A phenylalanine sits on a loop of our target, offering its aromatic ring to any binder that can wrap around it. The target is an ACB domain-containing protein from flowering plants (Mesangiospermae), and the binder is a helical minibinder of 75 residues.

Target sequence: MASIDLPPPSNSKKSTDANENETPSLPWEEFEEFAEKAKTLPDTISNEDKLLLYGLYKQATVGPVTTGRPGIFNLKDRYKWDAWKAVEGKSKEEAMADYITKVKQLLEEASASTS

Starting binder: PPSPAVERYIQSEQRILRVQMREASVPEGMIDAVFRAAREQAAAAGDVSEAGYRRIFDRIRPGIEALRRMFASMQ

Backbone model:
């Protein structure tokens, strides 16, 4: 039983030229689309996932957090700040992509249960 | 360190606040961190009396309610 342990062939470069449409990658438009779709997510998604979406949203729209950590007794703002801080290393583009991926995952999980 | 009477007060308040934080879906690690920070703050202030802890818990409680409302309204 021989297994060929080759790396999968990388997707070859596009064989065609750049298209005539110079529209940059539209991560912002797709990001806004999925931000709107995220409003349909059920309230039963975990608070950790709600916070991850919040942090990625802030990183995508504002960039890295620039304020100091809120005090321990301000749990709401501290939780939000920690979620944003956790993704500060991502570029805006990475945060948009990760946000979209996470919303897609959650929507798929929500639709796997009966509506 | 707090006296035994103050420790009973702390434990009673922490039990109540833990239920509230769990209802807001706060992970146990964060709950523990809040209580650890409360004790650190009391020690740093040099006021480990019941009154000292009461002031700290009175500041924590509104934050829990705000967190609960935030999660209830998140989309």
């Amino acid at each position: 039983m021989a297994s060929i342990d080759l790396p999968p062939p990388s997707n070859s470069k596009k064989s065609t030229d750049a298209n005539e449409n110079e529209t940059p990658s539209l991560p912002w438009e797709e990001f806004e689309e999925f931000a709107e779709k995220a409003k349909t997510l059920p309230d039963t998604i975990s608070n950790e996932d709600k916070l991850l979406l919040y942090g990625l949203y802030k990183q995508a729209t504002v960039g890295p957090v620039t304020t100091g950590r809120p005090g321990i007794f301000n749990l709401k703002d501290r939780y939000k700040w920690d979620a944003w801080k956790a993704v500060e290393g991502k570029s805006k583009e990475e945060a948009m992509a990760d946000y979209i991926t996470k919303v897609k995952q959650l929507l798929e999980e929500a639709s796997a249960s009966t509506s | 360190p707090p006296s035994p009477a103050v420790e009973r007060y702390i434990q009673s308040e922490q039990r109540i606040l833990r239920v509230q934080m769990r209802e807001a879906s706060v992970p146990e690690g964060m709950i523990d961190a809040v209580f650890r920070a409360a004790r650190e703050q009391a020690a740093a202030a040099g006021d480990v009396s019941e009154a000292g802890y009461r002031r700290i818990f009175d500041r924590i409680r509104p934050g829990i309610e705000a967190l609960r409302r935030m999660f209830a309204s998140m989309q």

That ring is the target's Phe73. Nothing here is measured: structures and outcomes alike are computed predictions. Each variant makes substitutions in the running best binder, and they carry forward only if the variant comes out ahead.

## Variant 1: positions 60 and 63

In the binder's third helix, we change isoleucine 60 to tyrosine and glycine 63 to tyrosine. Ile60 rests against target Phe73, while Gly63 grazes Phe73, Leu75 and Lys76.

The prediction classes this pair as strongly affinity-reducing. No reliable complex emerges, perhaps because there is too little room for two large rings.

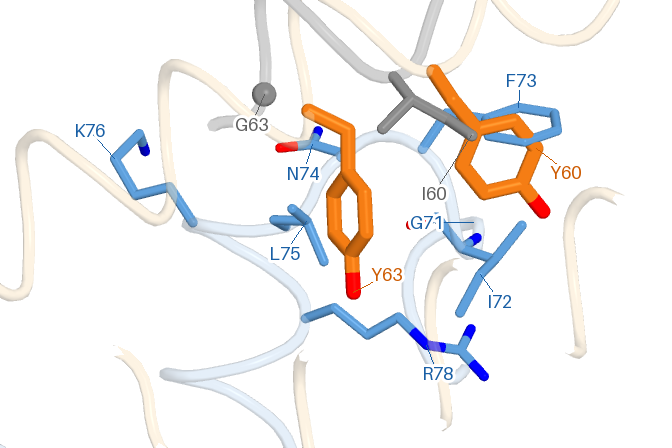
Tyrosines at binder positions 60 and 63, overlaid on the earlier pose near Phe73 and Leu75, with old side chains gray, new ones orange and target residues blue. Throughout, dashed lines are the polar contacts of just the one model drawn; the text goes by what most predictions agree on, which may be fewer bonds.

## Variant 2: positions 59 and 60

Next come arginine 59 to tyrosine and isoleucine 60 to tryptophan. Both original residues lean on target Phe73.

Assuming the binder acquires both, the complex is expected to be far less stable. The binder finds no convincing placement. Aromatic rings can stack well, but these may crowd their partner.

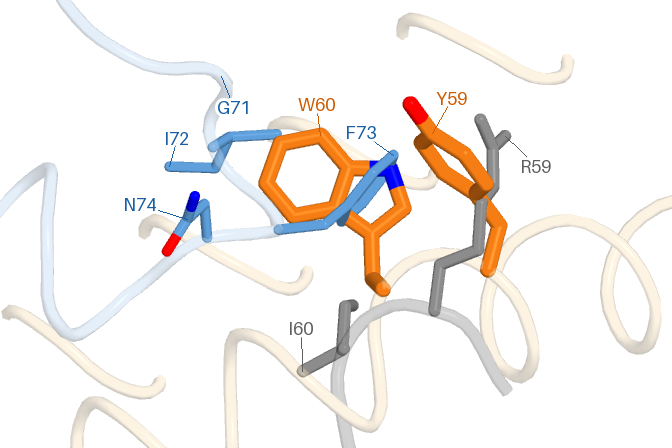
Binder Tyr59 and Trp60, overlaid on the earlier pose beside target Ile72, Phe73 and Asn74.

## Variant 3: positions 59 and 60 again

The same neighbors of target Phe73 change differently: arginine 59 to glycine and isoleucine 60 to glutamine.

Here's the takeaway: predicted binding deteriorates sharply, leaving no dependable pose. Glycine can loosen a helix and glutamine is a polar substitute for a greasy contact, so either could be responsible.

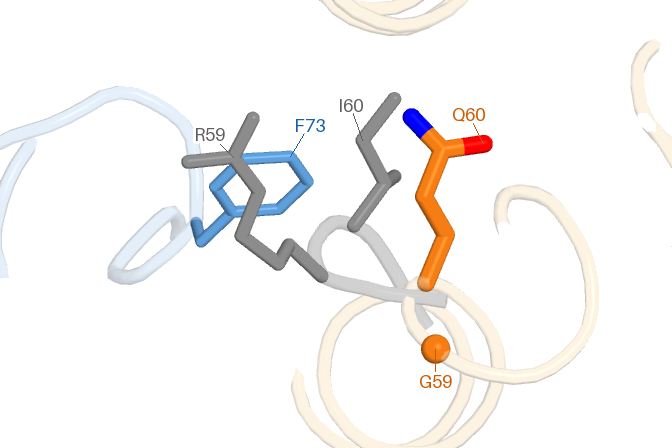
The Gly59 and Gln60 substitutions, with target Phe73.

## Variant 4: positions 67 and 71

Farther along the third helix, we change leucine 67 to glutamate and phenylalanine 71 to valine. Leu67 lies against target Lys76 and Tyr79. Phe71 meets target Asn47, Leu51 and Tyr79, and its backbone hydrogen-bonds to Lys50.

Compared with the running best, this produces much looser predicted binding, with no trustworthy arrangement. Burying a charge and shrinking a hydrophobic contact are both plausible costs.

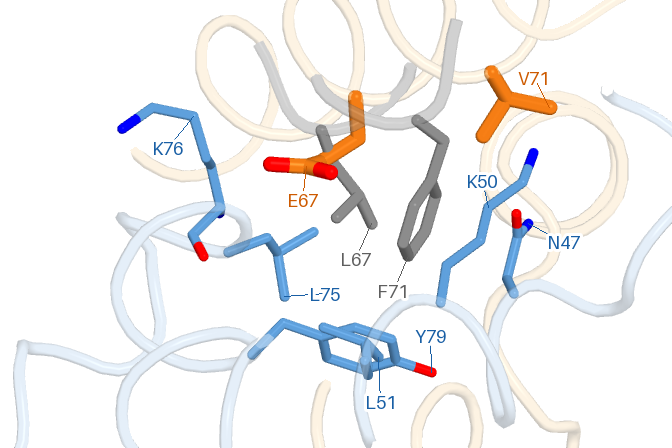
Binder Glu67 and Val71, overlaid on the earlier pose near target Leu51, Lys76 and Tyr79.

## Variant 5: positions 59, 63 and 71

Let's talk about arginine 59 to glutamate, glycine 63 to asparagine and phenylalanine 71 to lysine. The first two positions border target Phe73, while Phe71 reaches Asn47, Lys50, Leu51 and Tyr79.

Together they hurt predicted binding. Glu59 keeps the Phe73 contact, Asn63 meets target Phe73 and Asn74, and binder Met30, Val34 and Leu67 pick up target Leu75. Lys71 has no steady partner, however, and losing the ring may outweigh those gains.

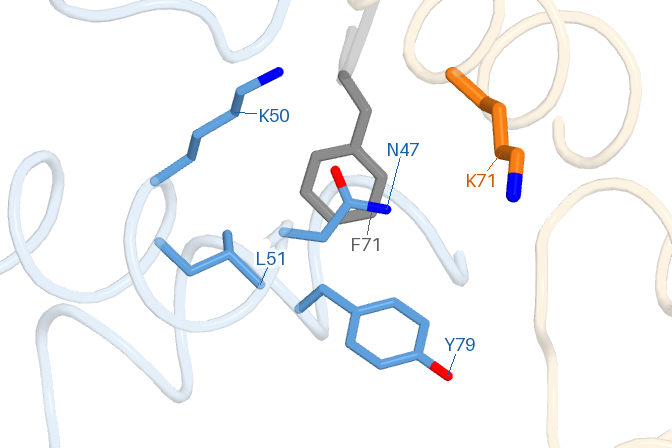
Phenylalanine 71 to lysine, with target Asn47, Lys50, Leu51 and Tyr79.

## Variant 6: positions 67 and 71 again

Leucine 67 to glutamate now accompanies phenylalanine 71 to tyrosine. Both original residues touch target Tyr79, with Leu67 also against Lys76.

The computed verdict is strongly affinity-reducing, with no reliable pose. Keeping a ring at 71 brings no rescue, which casts suspicion on Glu67. Leucine probably suits the hydrocarbon stem of the target's lysine better than a charge does.

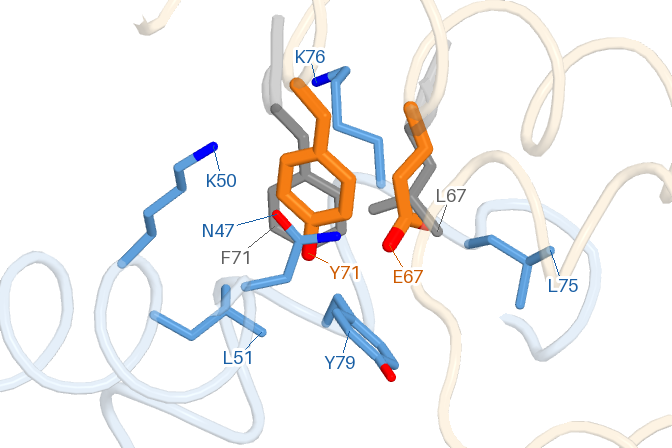
Binder Glu67 and Tyr71, overlaid on the earlier pose near target Leu51, Lys76 and Tyr79.

## Variant 7: positions 35, 59 and 71

This variant combines phenylalanine 35 to leucine, arginine 59 to glutamate and phenylalanine 71 to tyrosine. Phe35, in the second helix, has no steady target contact. Arg59 touches target Phe73, and Phe71 occupies the patch around Leu51.

With these substitutions, the complex is predicted to be more stable, and all three carry forward. Leu35 stays off the interface and Glu59 remains against Phe73. Tyr71 retains target Asn47, Leu51 and the backbone bond to Lys50, though not Tyr79. The contacts don't explain the gain.

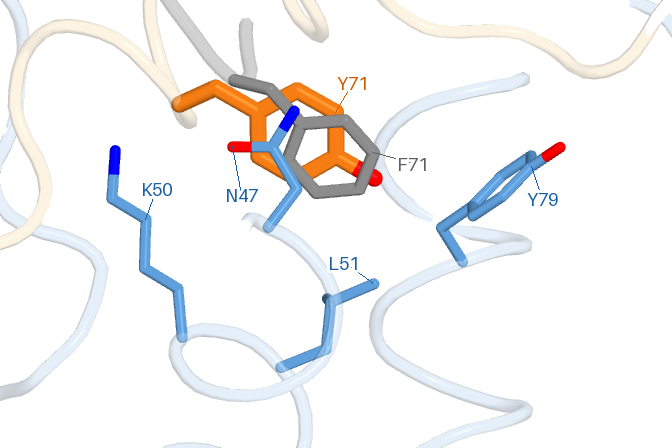
Phenylalanine 71 to tyrosine, with target Asn47, Lys50, Leu51 and Tyr79.

## Variant 8: positions 34 and 71

Now we change valine 34 to isoleucine and tyrosine 71 to leucine. Val34, in the second helix, presses on target Ile72 and Phe73, and Tyr71 on Asn47 and Leu51.

The takeaway is that modelled binding deteriorates greatly. The binder shifts: Ile34 trades Phe73 for Leu75, and Leu71 keeps only Asn47. Binder Met21, Ser25 and Met30 lose target Leu75, Asn47 and Ile72, respectively. Either substitution might drive the movement.

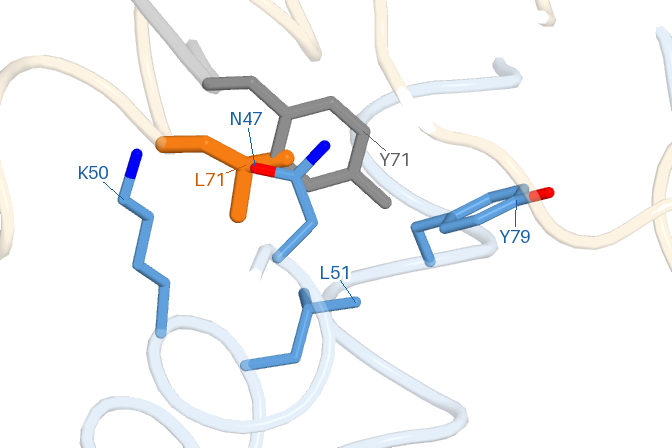
Tyrosine 71 to leucine, with target Asn47, Lys50 and Leu51.

## Variant 9: positions 62 and 64

In the third helix come proline 62 to alanine and isoleucine 64 to valine. Pro62 has no lasting target contact, and Ile64 only brushes target Leu75.

Against the running best, the pair produces tighter predicted binding, and both are kept. Neither position changes its contacts, but binder Leu67 gains Leu75. Proline interrupts a helix's backbone hydrogen bonds, so removing it may steady this one, although valine could also contribute.

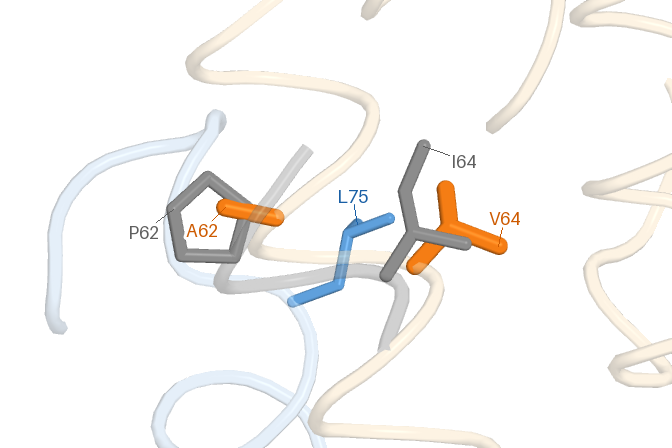
The Ala62 and Val64 substitutions, with target Leu75.

## Variant 10: positions 70 and 74

Consider methionine 70 to aspartate and methionine 74 to tyrosine, near the third helix's end. Met70 lies along target Lys76 and Lys80, and Met74 against Ile4 and Lys50.

They badly hurt predicted binding, and no credible complex forms. Aspartate looks attractive beside lysines, but it may be too short and polar to replace methionine's packing. The rigid tyrosine may also fit poorly.

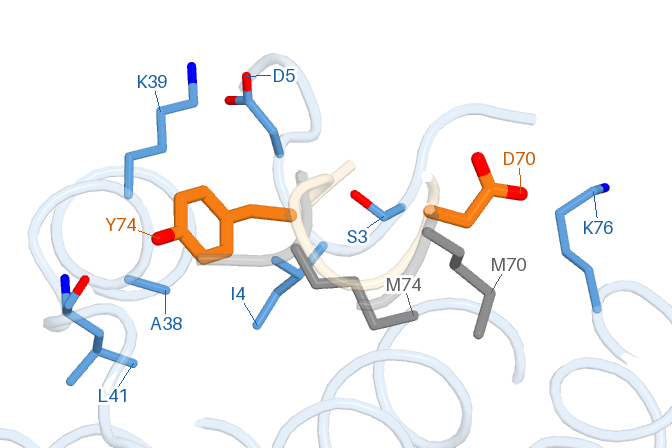
Binder Asp70 and Tyr74, overlaid on the earlier pose near target Ile4, Lys39 and Lys76.

## Variant 11: positions 37 and 56

Two side chains each lose a carbon: alanine 37 to glycine and isoleucine 56 to valine. Ala37 meets target Ile72 and Phe73 from the second helix, while Ile56 meets Phe73 from the third.

The predicted classification is affinity-reducing. Val56 holds its contact, but Gly37 loses Ile72 and only skims Phe73. Alanine's methyl group probably supplies both packing and helix stability.

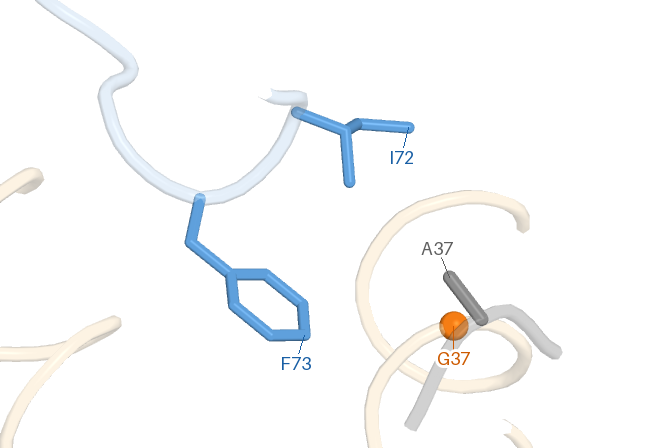
Alanine 37 to glycine, with target Ile72 and Phe73.

## Variant 12: positions 38 and 41

In the second helix, we change alanine 38 to glutamate and glutamine 41 to methionine. Ala38 lightly touches target Phe73, and Gln41 sits against it.

If the binder takes both, the complex is expected to be much less stable. The contacts look unchanged and offer no explanation, though a charge at 38 might be awkward so near the ring.

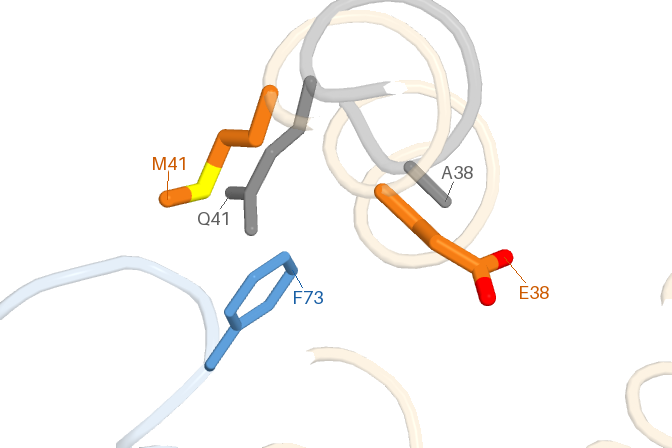
The Glu38 and Met41 substitutions, with target Phe73.

## Variant 13: positions 63, 71 and 74

Here we have glycine 63 to isoleucine, tyrosine 71 to serine and methionine 74 to valine. Gly63 skims target Phe73, Leu75 and Lys76, Tyr71 covers Asn47 and Leu51, and Met74 meets Ile4 and Lys50.

The upshot: predicted binding deteriorates severely, without a dependable pose. Added bulk at 63 and lost reach at 71 and 74 are all possible causes.

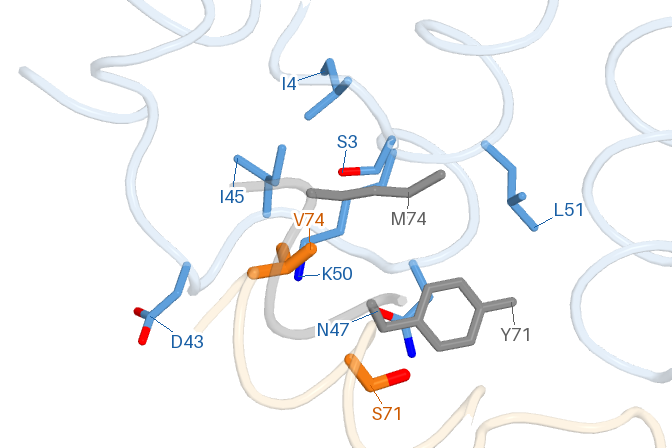
Binder Ser71 and Val74, overlaid on the earlier pose near target Asn47, Lys50 and Leu51.

## Variant 14: positions 25 and 37

Serine 25 to glutamine joins alanine 37 to glycine. Ser25, in a binder loop, hydrogen-bonds to target Asn47, while Ala37 contacts Ile72 and Phe73.

Relative to the running best, the result is looser modelled binding. Gln25 loses the bond and merely grazes target Asn47 and Tyr79, and Gly37 again scarcely reaches Phe73. The repeat suggests that glycine is costly here, though it is never tested alone.

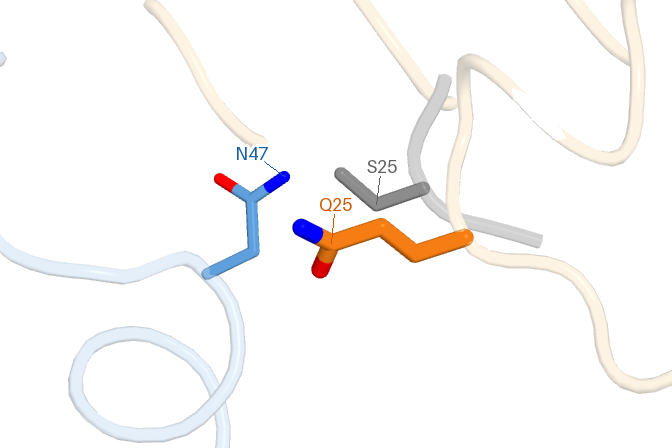
Serine 25 to glutamine, with target Asn47.

## Variant 15: positions 26, 59 and 73

Let's look at valine 26 to asparagine, glutamate 59 to aspartate and serine 73 to threonine. Val26 brushes target Tyr79 from the loop, Glu59 rests on target Phe73, and the binder's Ser73 just reaches target Ser3.

These substitutions greatly hurt predicted binding, leaving no convincing placement. Aspartate is shorter and less suited to helices than glutamate, and asparagine makes a greasy position polar, so the cause remains open.

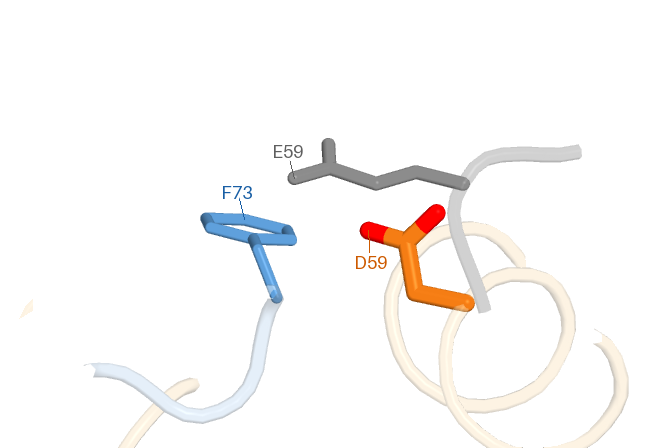
Glutamate 59 to aspartate, with target Phe73.

## Variant 16: positions 59 and 63

Next are glutamate 59 to tryptophan and glycine 63 to alanine. Glu59 lies against target Phe73, while Gly63 faintly contacts Phe73, Leu75 and Lys76.

The prediction is roughly affinity-neutral, so the running best stays. Trp59 meets Phe73 and Ala63 settles against Leu75, but binder Gln41 and Ile56 lose Phe73, and Leu67 loses Lys76. The gains and losses may cancel.

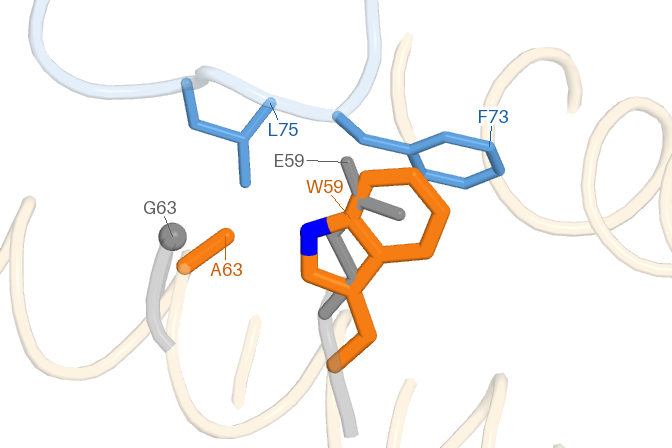
The Trp59 and Ala63 substitutions, with target Phe73 and Leu75.

## Variant 17: positions 34 and 74

Valine 34 to isoleucine returns, with methionine 74 to arginine. Val34 contacts target Ile72 and Phe73, and Met74 contacts Ile4 and Lys50.

Given both substitutions, the complex is predicted to be far less stable. Ile34 adds target Leu75, but binder Met30 loses Ile72, and Arg74 only grazes target Asp43. Arginine may be unwelcome beside the positive Lys50, and isoleucine may displace Met30, which loses the same contact in variant 8.

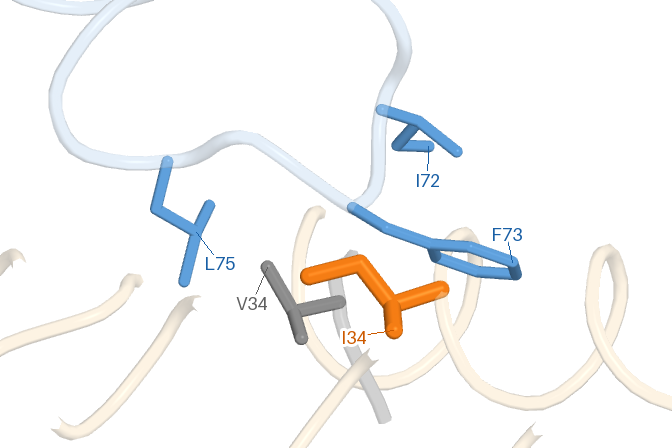
Valine 34 to isoleucine, with target Ile72, Phe73 and Leu75.

## Variant 18: positions 27 and 56

We change proline 27 to serine and isoleucine 56 to threonine. Pro27, in the loop, makes glancing contact with target Tyr79, and Ile56 leans on Phe73.

Here's the takeaway: predicted binding improves, and both substitutions stay. Thr56 keeps Phe73, the Ser27 backbone hydrogen-bonds to Tyr79, and binder Met30 moves from target Ile72 to Arg78 and Tyr79. Replacing proline frees a backbone NH and may let the loop settle, though threonine's share is unknown.

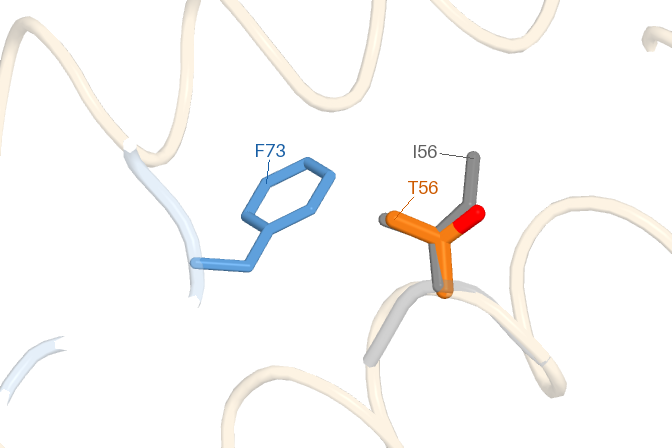
Isoleucine 56 to threonine, with target Phe73.

## What this target wants

Variant 18 is the overall best, with far better predicted binding than the start. It carries Ser27, Leu35, Thr56, Glu59, Ala62, Val64 and Tyr71.

Final binder: PPSPAVERYIQSEQRILRVQMREASVSEGMIDAVLRAAREQAAAAGDVSEAGYRRTFDEIRAGVEALRRMYASMQ

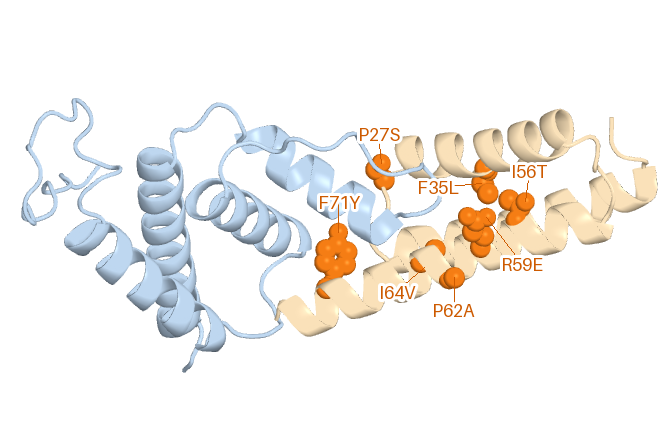
The whole final complex, with the target pale blue, the binder pale orange and side chains that differ from the start as orange spheres.

The predictions favor a snug pocket around target Phe73. Compact, nonpolar binder residues (Val34, Ala37, Ala38 and Ile60) line it, joined by the polar Gln41, Thr56 and Glu59, with glycine or alanine nearby at 63.

Along the third helix, they favor hydrophobic Leu67 against target Leu75, Lys76 and Tyr79, and an aromatic ring at 71 over target Asn47 and Leu51. Flexible methionines suit the target's lysines, with Met70 on Lys76 and Lys80, and Met74 on Lys50 and Tyr54. Hydrogen bonds complete the interface, linking binder Ser25, Ser27 and Gln75 to target Asn47, Tyr79 and Asp43, respectively. Designs without the prolines at 27 and 62 also fare better.

The predictions disfavor variants with large rings or glutamine at binder position 60, bulk at 63, isoleucine at 34, glycine at 37, or charges at 38, 67, 70, 71 and 74. Since every substitution arrives with others, each of these preferences is an inference from combinations.